Mutations in a minibinder against the bacterial UPF0235 protein FD134_1072

This site on the bacterial UPF0235 protein FD134_1072 mixes small and aliphatic residues, many in loops, with exposed backbone groups and an acidic side chain. A binder has to cover the nonpolar surface while finding partners for the polar atoms it shields from water. All structures and binding outcomes described here are computed predictions, not measurements.

Target sequence: MLTLHVQPGAKRSEVAGLHGDALKIRLAAPPIEGRANEALLRFIADCFLVPLRDVELKQGAQSRHKRVEVRGSAVAPESLLG

Starting binder, 81 residues: SNARLKAVFDEFRDVVSELALHRQRGTLDDDVARDITRRAIDIHARFVEAFARSEKTEDALDAYEAVQNSFARMMRVLANR

This is the structural model for those sequences.
Amino acid sequence: MLTLHVQPGAKRSEVAGLHGDALKIRLAAPPIEGRANEALLRFIADCFLVPLRDVELKQGAQSRHKRVEVRGSAVAPESLLG
Amino acid sequence: SNARLKAVFDEFRDVVSELALHRQRGTLDDDVARDITRRAIDIHARFVEAFARSEKTEDALDAYEAVQNSFARMMRVLANR
């Protein structure tokens, strides 16, 4: 389970740091809930090298503070911070 | 105990996480890609062997799914860059 802080409207999608337990995500998508949520799940799937179907938004669909489940990935979330 | 399986899983986690970071940073050049590919293939083979000999706990099955999914996708990424 990932805890994310999401900022839509960025020029490119990136992992932009850590804020407590949350990964800070800048997201290249318009700040339109459905479009932003869809783009987020695709970005997370790409980062964790899993199919989109294995990424699920569990909480915070209308919030910048989101919880996302990623199934079947060996990628360590903290490794995305460098 | 599944100590060997865990050790090889940790090796795999390291190499797949290294690929993920290089992709995010845009630093996946030919030399990096070749090195990661060689290491991933070796580690994956050793993981499958260790899994075959392992006690099939929920943790072992979860690790197997994660490795198989991540390995398949990393090979596609490395081939198509």
């Amino acid at each position: 389970m990932l805890t994310l802080h999401v900022q839509p409207g960025a020029k490119r999608s990136e992992v932009a740091g850590l804020h407590g337990d949350a990964l800070k995500i800048r997201l290249a998508a318009p700040p339109i809930e459905g479009r932003a949520n869809e783009a987020l799940l695709r970005f997370i799937a790409d980062c964790f090298l899993v199919p989109l179907r294995d990424v699920e938004l569990k909480q915070g669909a209308q919030s910048r503070h989101k919880r996302v489940e990623v199934r079947g990935s060996a990628v360590a979330p903290e490794s995305l911070l460098g | 105990s599944n100590a060997r399986l865990k050790a090889v899983f940790d090796e795999f986690r390291d190499v797949v996480s290294e690929l993920a970071l290089h992709r995010q940073r845009g630093t996946l050049d030919d030399d990096v890609a070749r090195d990661i590919t060689r290491r991933a293939i070796d580690i994956h083979a050793r993981f499958v062997e260790a899994f075959a000999r392992s006690e099939k706990t929920e943790d072992a099955l979860d690790a197997y799914e994660a490795v198989q999914n991540s390995f398949a996708r990393m090979m596609r990424v490395l081939a198509n860059r």

The binder meets the site with helices 1 and 3. Each round mutates the best design so far, called the parent, and mutated positions always belong to the binder.

1. Two mutations in helix 1 are made together: V to M at position 16 and R to H at position 23. V16 rests on target A74 and V75, while R23 lies against target L49 and binds D46 through a salt bridge and a backbone hydrogen bond. With this pair, the predicted association deteriorates. M16 keeps only A74, and H23 only a hydrogen bond to D46. Binder L19 and A20 gain target L49, but binder Q24 leaves target V15. The lost salt bridge may matter, though neither mutation is isolated.

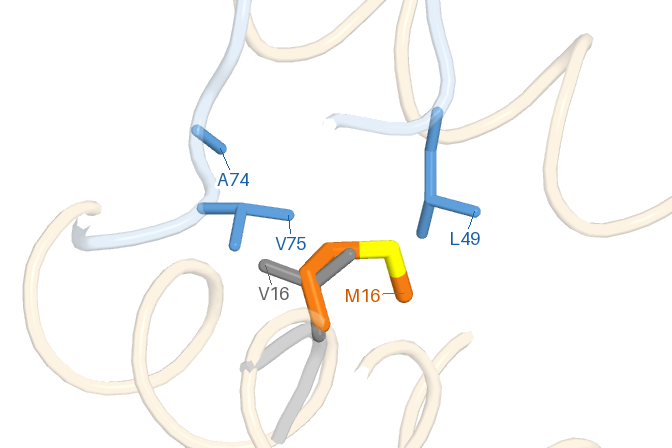
V to M at position 16 near target L49, A74 and V75, with the old side chain gray, the new one orange and target residues blue. Dashes in these pictures mark polar contacts in a single prediction; the text counts only contacts that most of the models share.

2. This round combines V to Y at position 16, beside target A74 and V75, with L to A at position 21, beside target G82. Afterwards, the binder is predicted to hold on far more loosely than the parent. No reliable placement emerges. Tyrosine may crowd one contact, or alanine may fall short of the other.

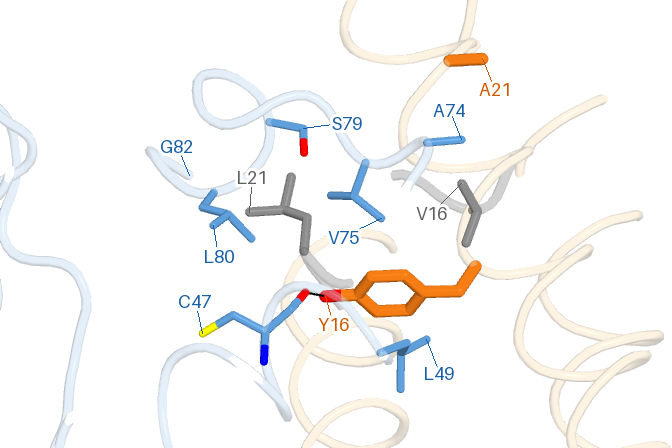
V to Y at position 16 and L to A at position 21, with target A74, V75, G82 and neighbours.

3. The mutations are L to F at position 21, which touches target G82, and A to I at position 66, which touches target G72 and A74 from helix 3. Predicted affinity improves, and this design becomes the parent. F21 spreads across target L80, L81 and G82, while I66 keeps the partners alanine had. Binder R13 stops packing on target A76, and binder S70 loses its hydrogen bond to the target A74 backbone. Greater nonpolar burial plausibly outweighs these losses, but the credit cannot be divided.

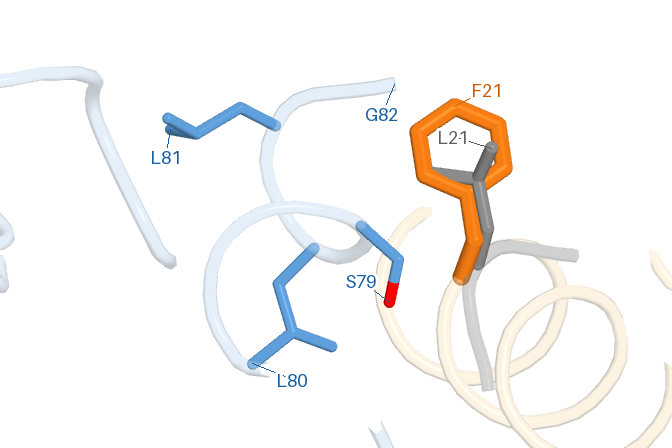
L to F at position 21, with target S79, L80, L81 and G82.

4. A to F at position 20 replaces a methyl group that sits on target V75. With this mutation, the modelled association deteriorates sharply. The binder has no well-defined position, probably because the ring cannot fit where helix 1 approaches the target closely.

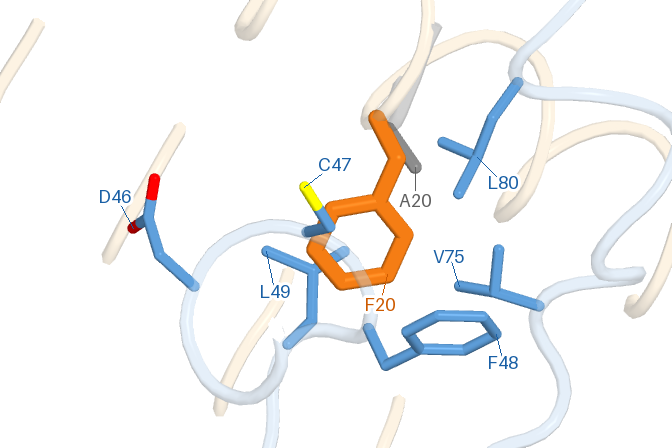
A to F at position 20, overlaid on the parent's pose, with target C47, L49, V75 and L80.

5. A to G at position 20 removes the same methyl group from target V75. The binder is then expected to hold on much more loosely than the parent. Its placement is uncertain. Glycine likely leaves a gap and also favors a helix less than alanine does.

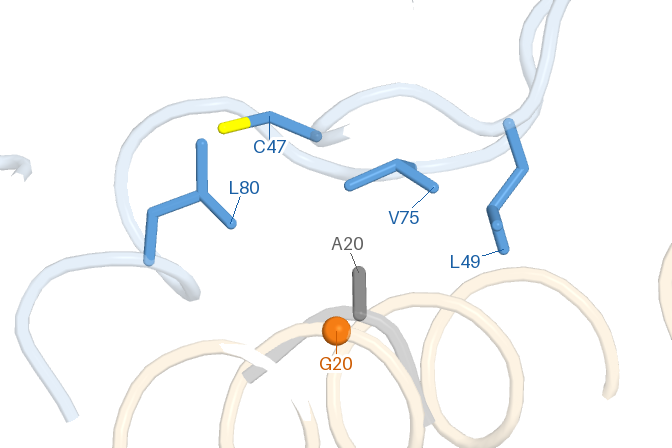
A to G at position 20, overlaid on the parent's pose, with target C47, L49, V75 and L80.

6. F to M at position 12 exchanges a ring that lies against target A74 for a flexible chain. Computed affinity worsens greatly. No dependable complex is obtained, suggesting that the rigid ring is needed to cover A74 or to brace the binder's own helices.

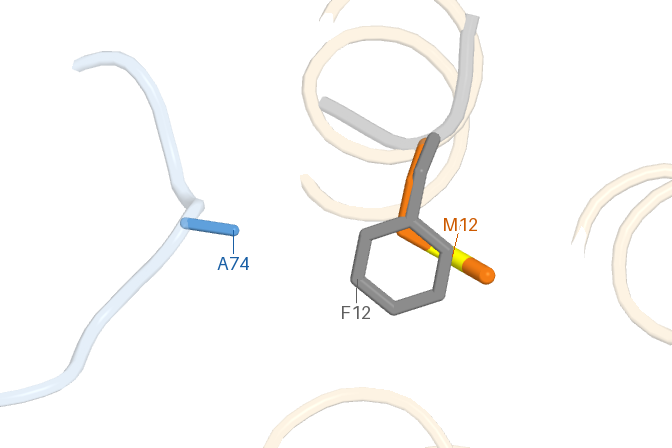
F to M at position 12, overlaid on the parent's pose, with target A74.

7. The round pairs R to D at position 13 with A to E at position 20. In the current parent, R13 hydrogen bonds to the target A74 backbone, and A20 rests on target V75. With both mutations, the predicted association is far weaker. The pose is unresolved. Aspartate cannot donate hydrogen bonds as arginine does, and glutamate would bring charge into a nonpolar contact, so either could be responsible.

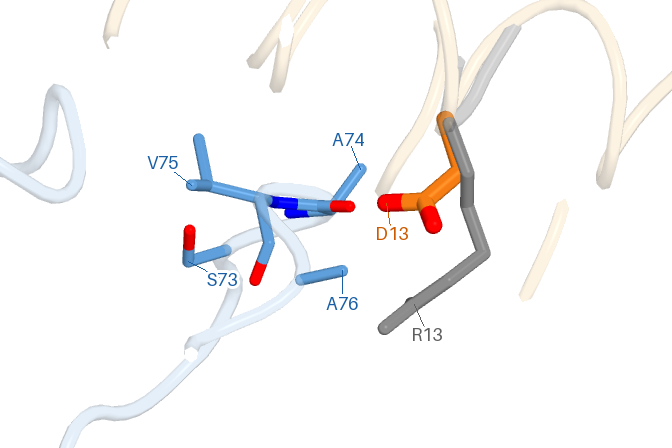
R to D at position 13, overlaid on the parent's pose, with target S73, A74, V75 and A76.

8. V to I at position 16 adds one carbon to the side chain on target A74 and V75. After this mutation, the binder is predicted to hold on more tightly than the parent, and it is carried forward. I16 keeps both partners and also reaches target L49. Isoleucine apparently fills spare room while preserving valine's branched shape, which methionine and tyrosine lack.

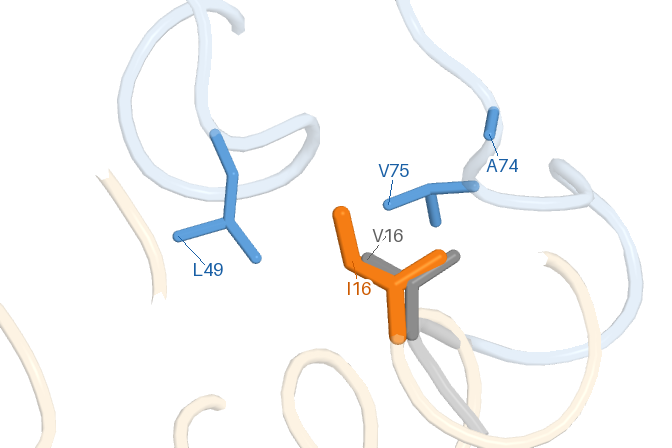
V to I at position 16, with target L49, A74 and V75.

9. The mutations are Q to F at position 24, on target V15, and I to L at position 66, on target G72 and A74. Modelled affinity falls steeply. F24 adds target E14 and F43, and L66 adds target S73, while binder R13 loses its hydrogen bond to the target A74 backbone. The wider contact may come at the expense of fit, but the cause is not isolated.

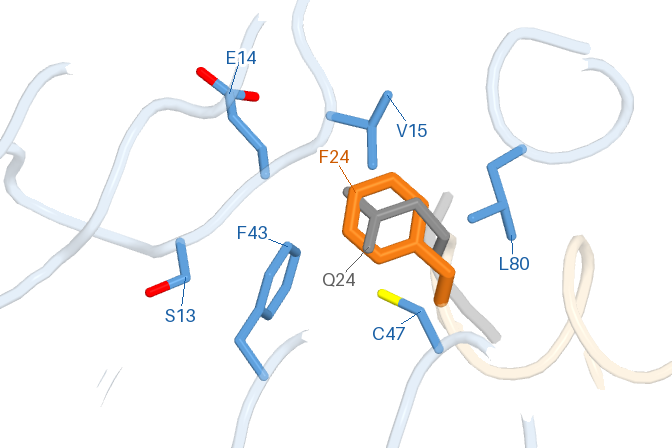
Q to F at position 24, with target E14, V15, F43 and neighbours.

10. F to M at position 9 alters a residue that now only grazes target A74. With this mutation, the computed association deteriorates. M9 makes the same marginal contact, so the interface does not explain the result.

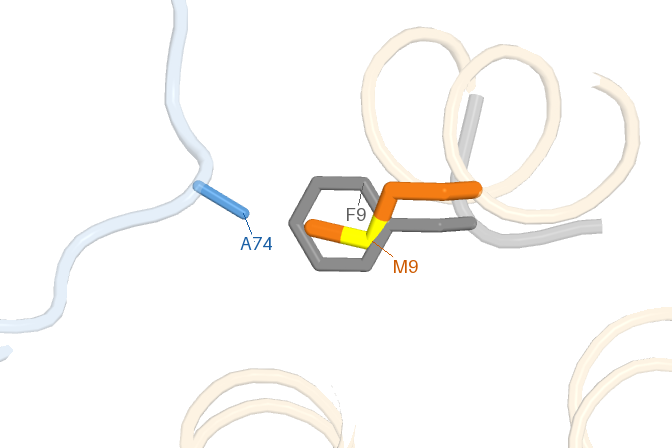
F to M at position 9, with target A74.

11. F to A at position 21 accompanies R to F at position 23. F21 currently covers target L81 and G82, and R23 engages target D46 and L49. The resulting binder is predicted to hold on far more loosely than the parent. A21 only brushes target S79, and F23 scarcely reaches D46 or L49. Binder R13 and Q24 lose their contacts, and binder R73 comes near the like charge of target R53. Giving up both a nonpolar patch and a salt bridge probably accounts for the decline.

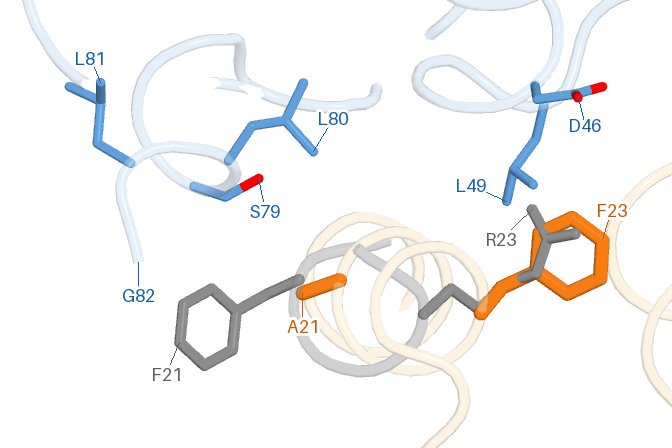
F to A at position 21 and R to F at position 23, with target D46, L49, L81 and G82.

12. The round joins L to F at position 19, which lies on target L49, with I to L at position 66, on target G72 and A74. Predicted affinity worsens markedly. F19 stays on L49 and L66 again adds target S73, but the binder shifts on the target. Leucine at 66, shared with round 9, is a suspect, although it is never tested alone.

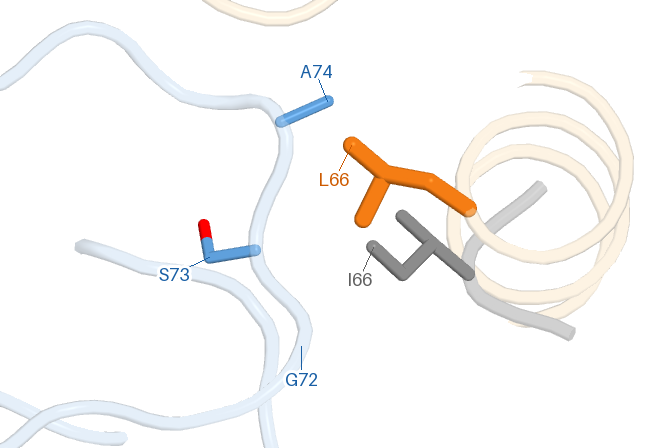
I to L at position 66, with target G72, S73 and A74.

13. A to K at position 20 puts a long, charged side chain in place of the methyl on target V75. With this mutation, the modelled association deteriorates severely. No convincing pose is found. Taken with phenylalanine, glycine and glutamate, this suggests a nonpolar space about one methyl group in size.

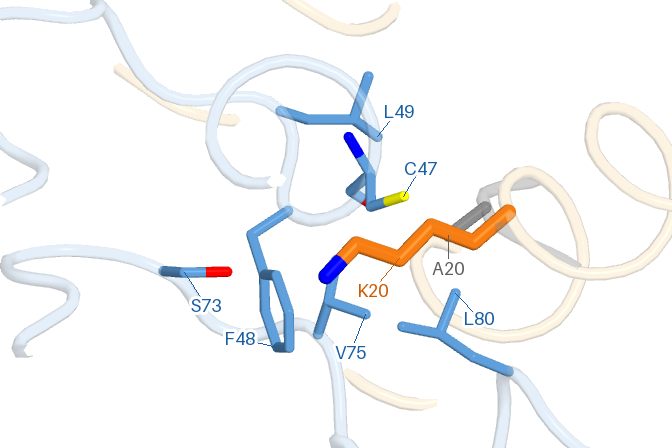
A to K at position 20, overlaid on the parent's pose, with target C47, L49, V75 and L80.

14. R to L at position 23 replaces the side chain that pairs with target D46 and leans on L49. The binder is then expected to hold on much more loosely than the parent. Its position cannot be assigned reliably. Leucine could still offer L49 a nonpolar surface, so this single mutation points to arginine's charge and hydrogen bonding, also diminished with histidine and absent with phenylalanine.

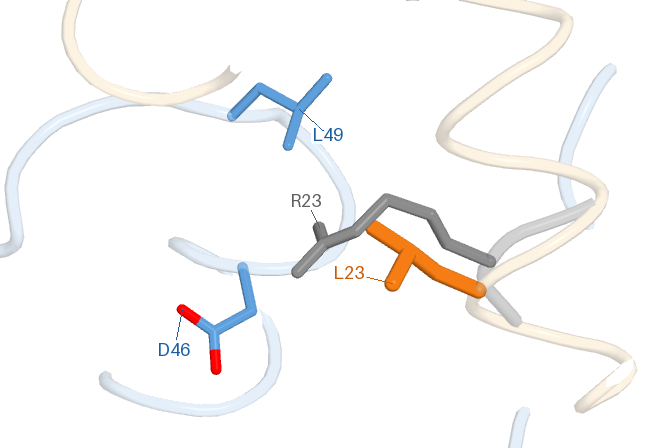
R to L at position 23, with target D46 and L49.

15. The mutations are S to F at position 17 and A to T at position 20. S17 hydrogen bonds to the target A76 backbone, and A20 touches target V75. Computed affinity drops sharply. F17 lies instead on target E78 and S79, and T20 on target S79 and L80. Binder R25 gains target G82, while binder F12, R13 and L19 lose their contacts. The added bulk appears to push helix 1 out of its seat.

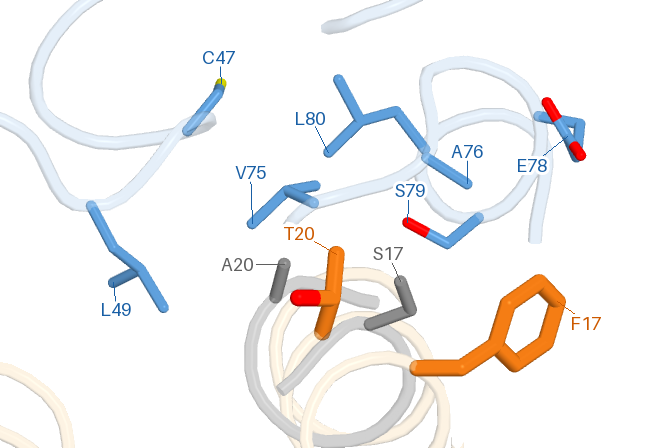
S to F at position 17 and A to T at position 20, with target V75, A76, E78, S79 and L80.

16. S to D at position 17 is combined with R to E at position 73. S17 bonds to the target A76 backbone, and R73 stretches along target L49, V50 and P51. With these mutations, the predicted association is far weaker. The binding geometry is undetermined. Aspartate may pair poorly with the backbone, or the shorter, acidic glutamate may not replace arginine's packing.

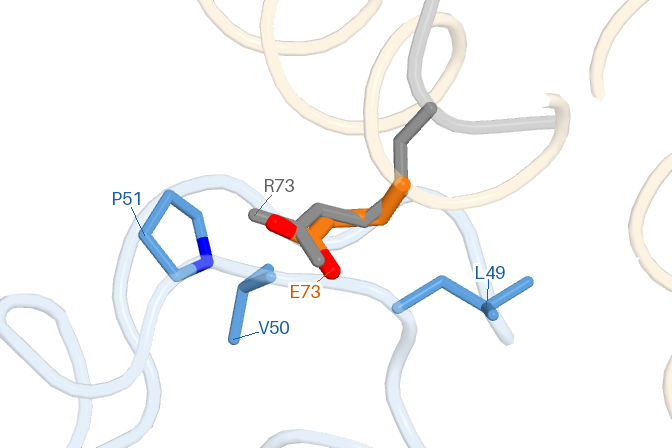
R to E at position 73, with target L49, V50 and P51.

17. The round makes I to M at position 16, among target L49, A74 and V75, and S to V at position 17, at the target A76 backbone. Afterwards, the binder is predicted to hold on far more loosely than the parent. No trustworthy arrangement results. Methionine gives up the branched shape and valine the hydroxyl, and both losses may contribute.

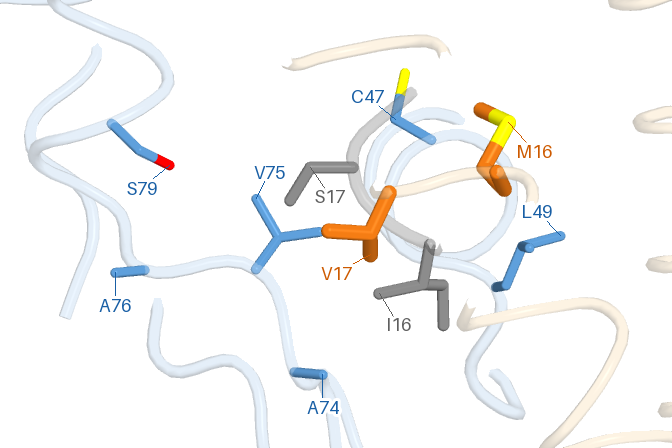
I to M at position 16 and S to V at position 17, with target L49, A74, V75 and A76.

18. S to T at position 17, the partner of the target A76 backbone, comes with S to L at position 70, which only skims target G72 and A74. Modelled affinity worsens greatly. The binder again lacks a clear placement. Threonine retains a hydroxyl, so crowding by its methyl or by the leucine is a plausible cause.

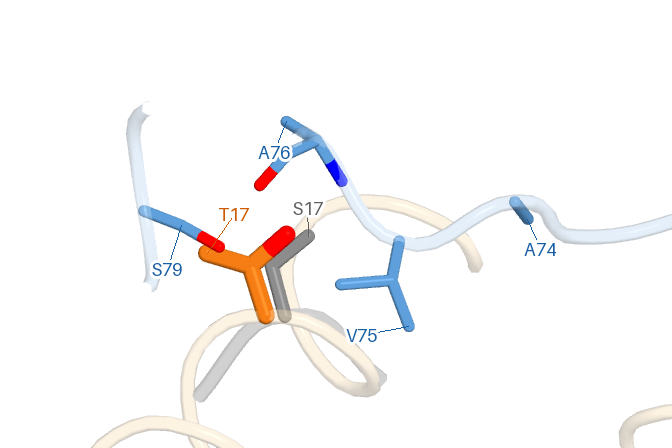
S to T at position 17, overlaid on the parent's pose, with target A74, V75, A76 and S79.

19. R to H at position 13 changes the residue that hydrogen bonds to the target A74 backbone. With this mutation, the predicted association deteriorates sharply. H13 keeps that bond and adds packing on target A76, so the contacts leave the decline unexplained.

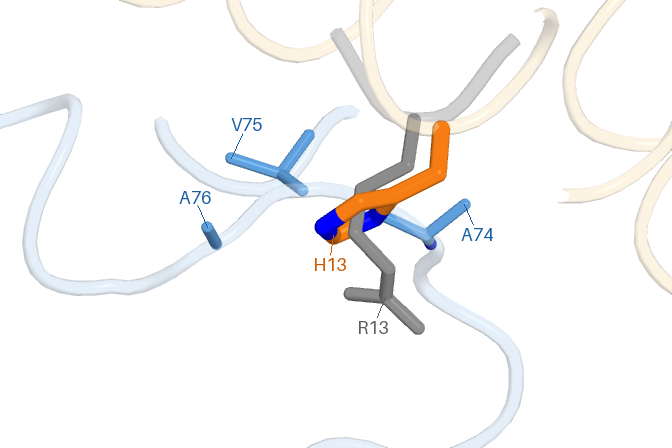
R to H at position 13, with target A74, V75 and A76.

The best design is that of round 8, carrying L to F at position 21, A to I at position 66 and V to I at position 16. It is predicted to bind far better than the starting design, with a confidently modelled interface.

Final binder: SNARLKAVFDEFRDVISELAFHRQRGTLDDDVARDITRRAIDIHARFVEAFARSEKTEDALDAYEIVQNSFARMMRVLANR

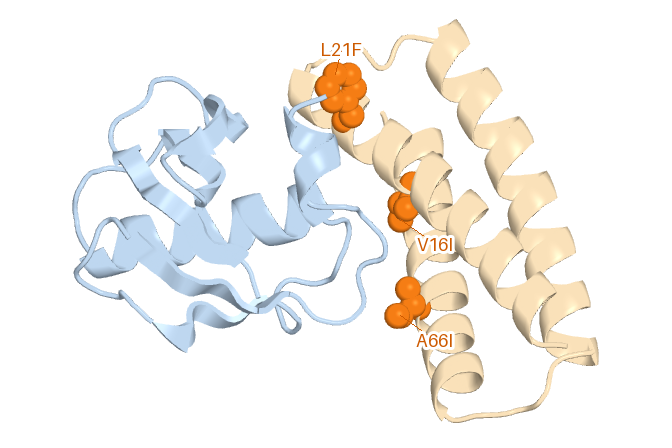
The whole final complex, with the target pale blue, the binder pale orange and side chains that differ from the start as orange spheres.

The predictions favor closely fitted nonpolar side chains around target L49, A74 and V75: isoleucine at binder position 16, alanine at 20 and phenylalanine at 12. Phenylalanine at 21, over target L81 and G82, and isoleucine at 66, against target G72 and A74, are favored as a pair. Binder L19, Q24 and R73 complete the packing, though they are only varied alongside other mutations, and phenylalanine is preferred to methionine at 9 despite little contact.

For the polar groups, the predictions favor arginine at binder position 23 opposite target D46 and arginine at 13 by the target A74 backbone. A small hydrogen-bonding serine appears to suit 17, by the target A76 backbone, although no round isolates it. They argue against anything larger or smaller than alanine at 20, against trading the arginine at 23 for a nonpolar residue, and against adding bulk simply to touch more of the target.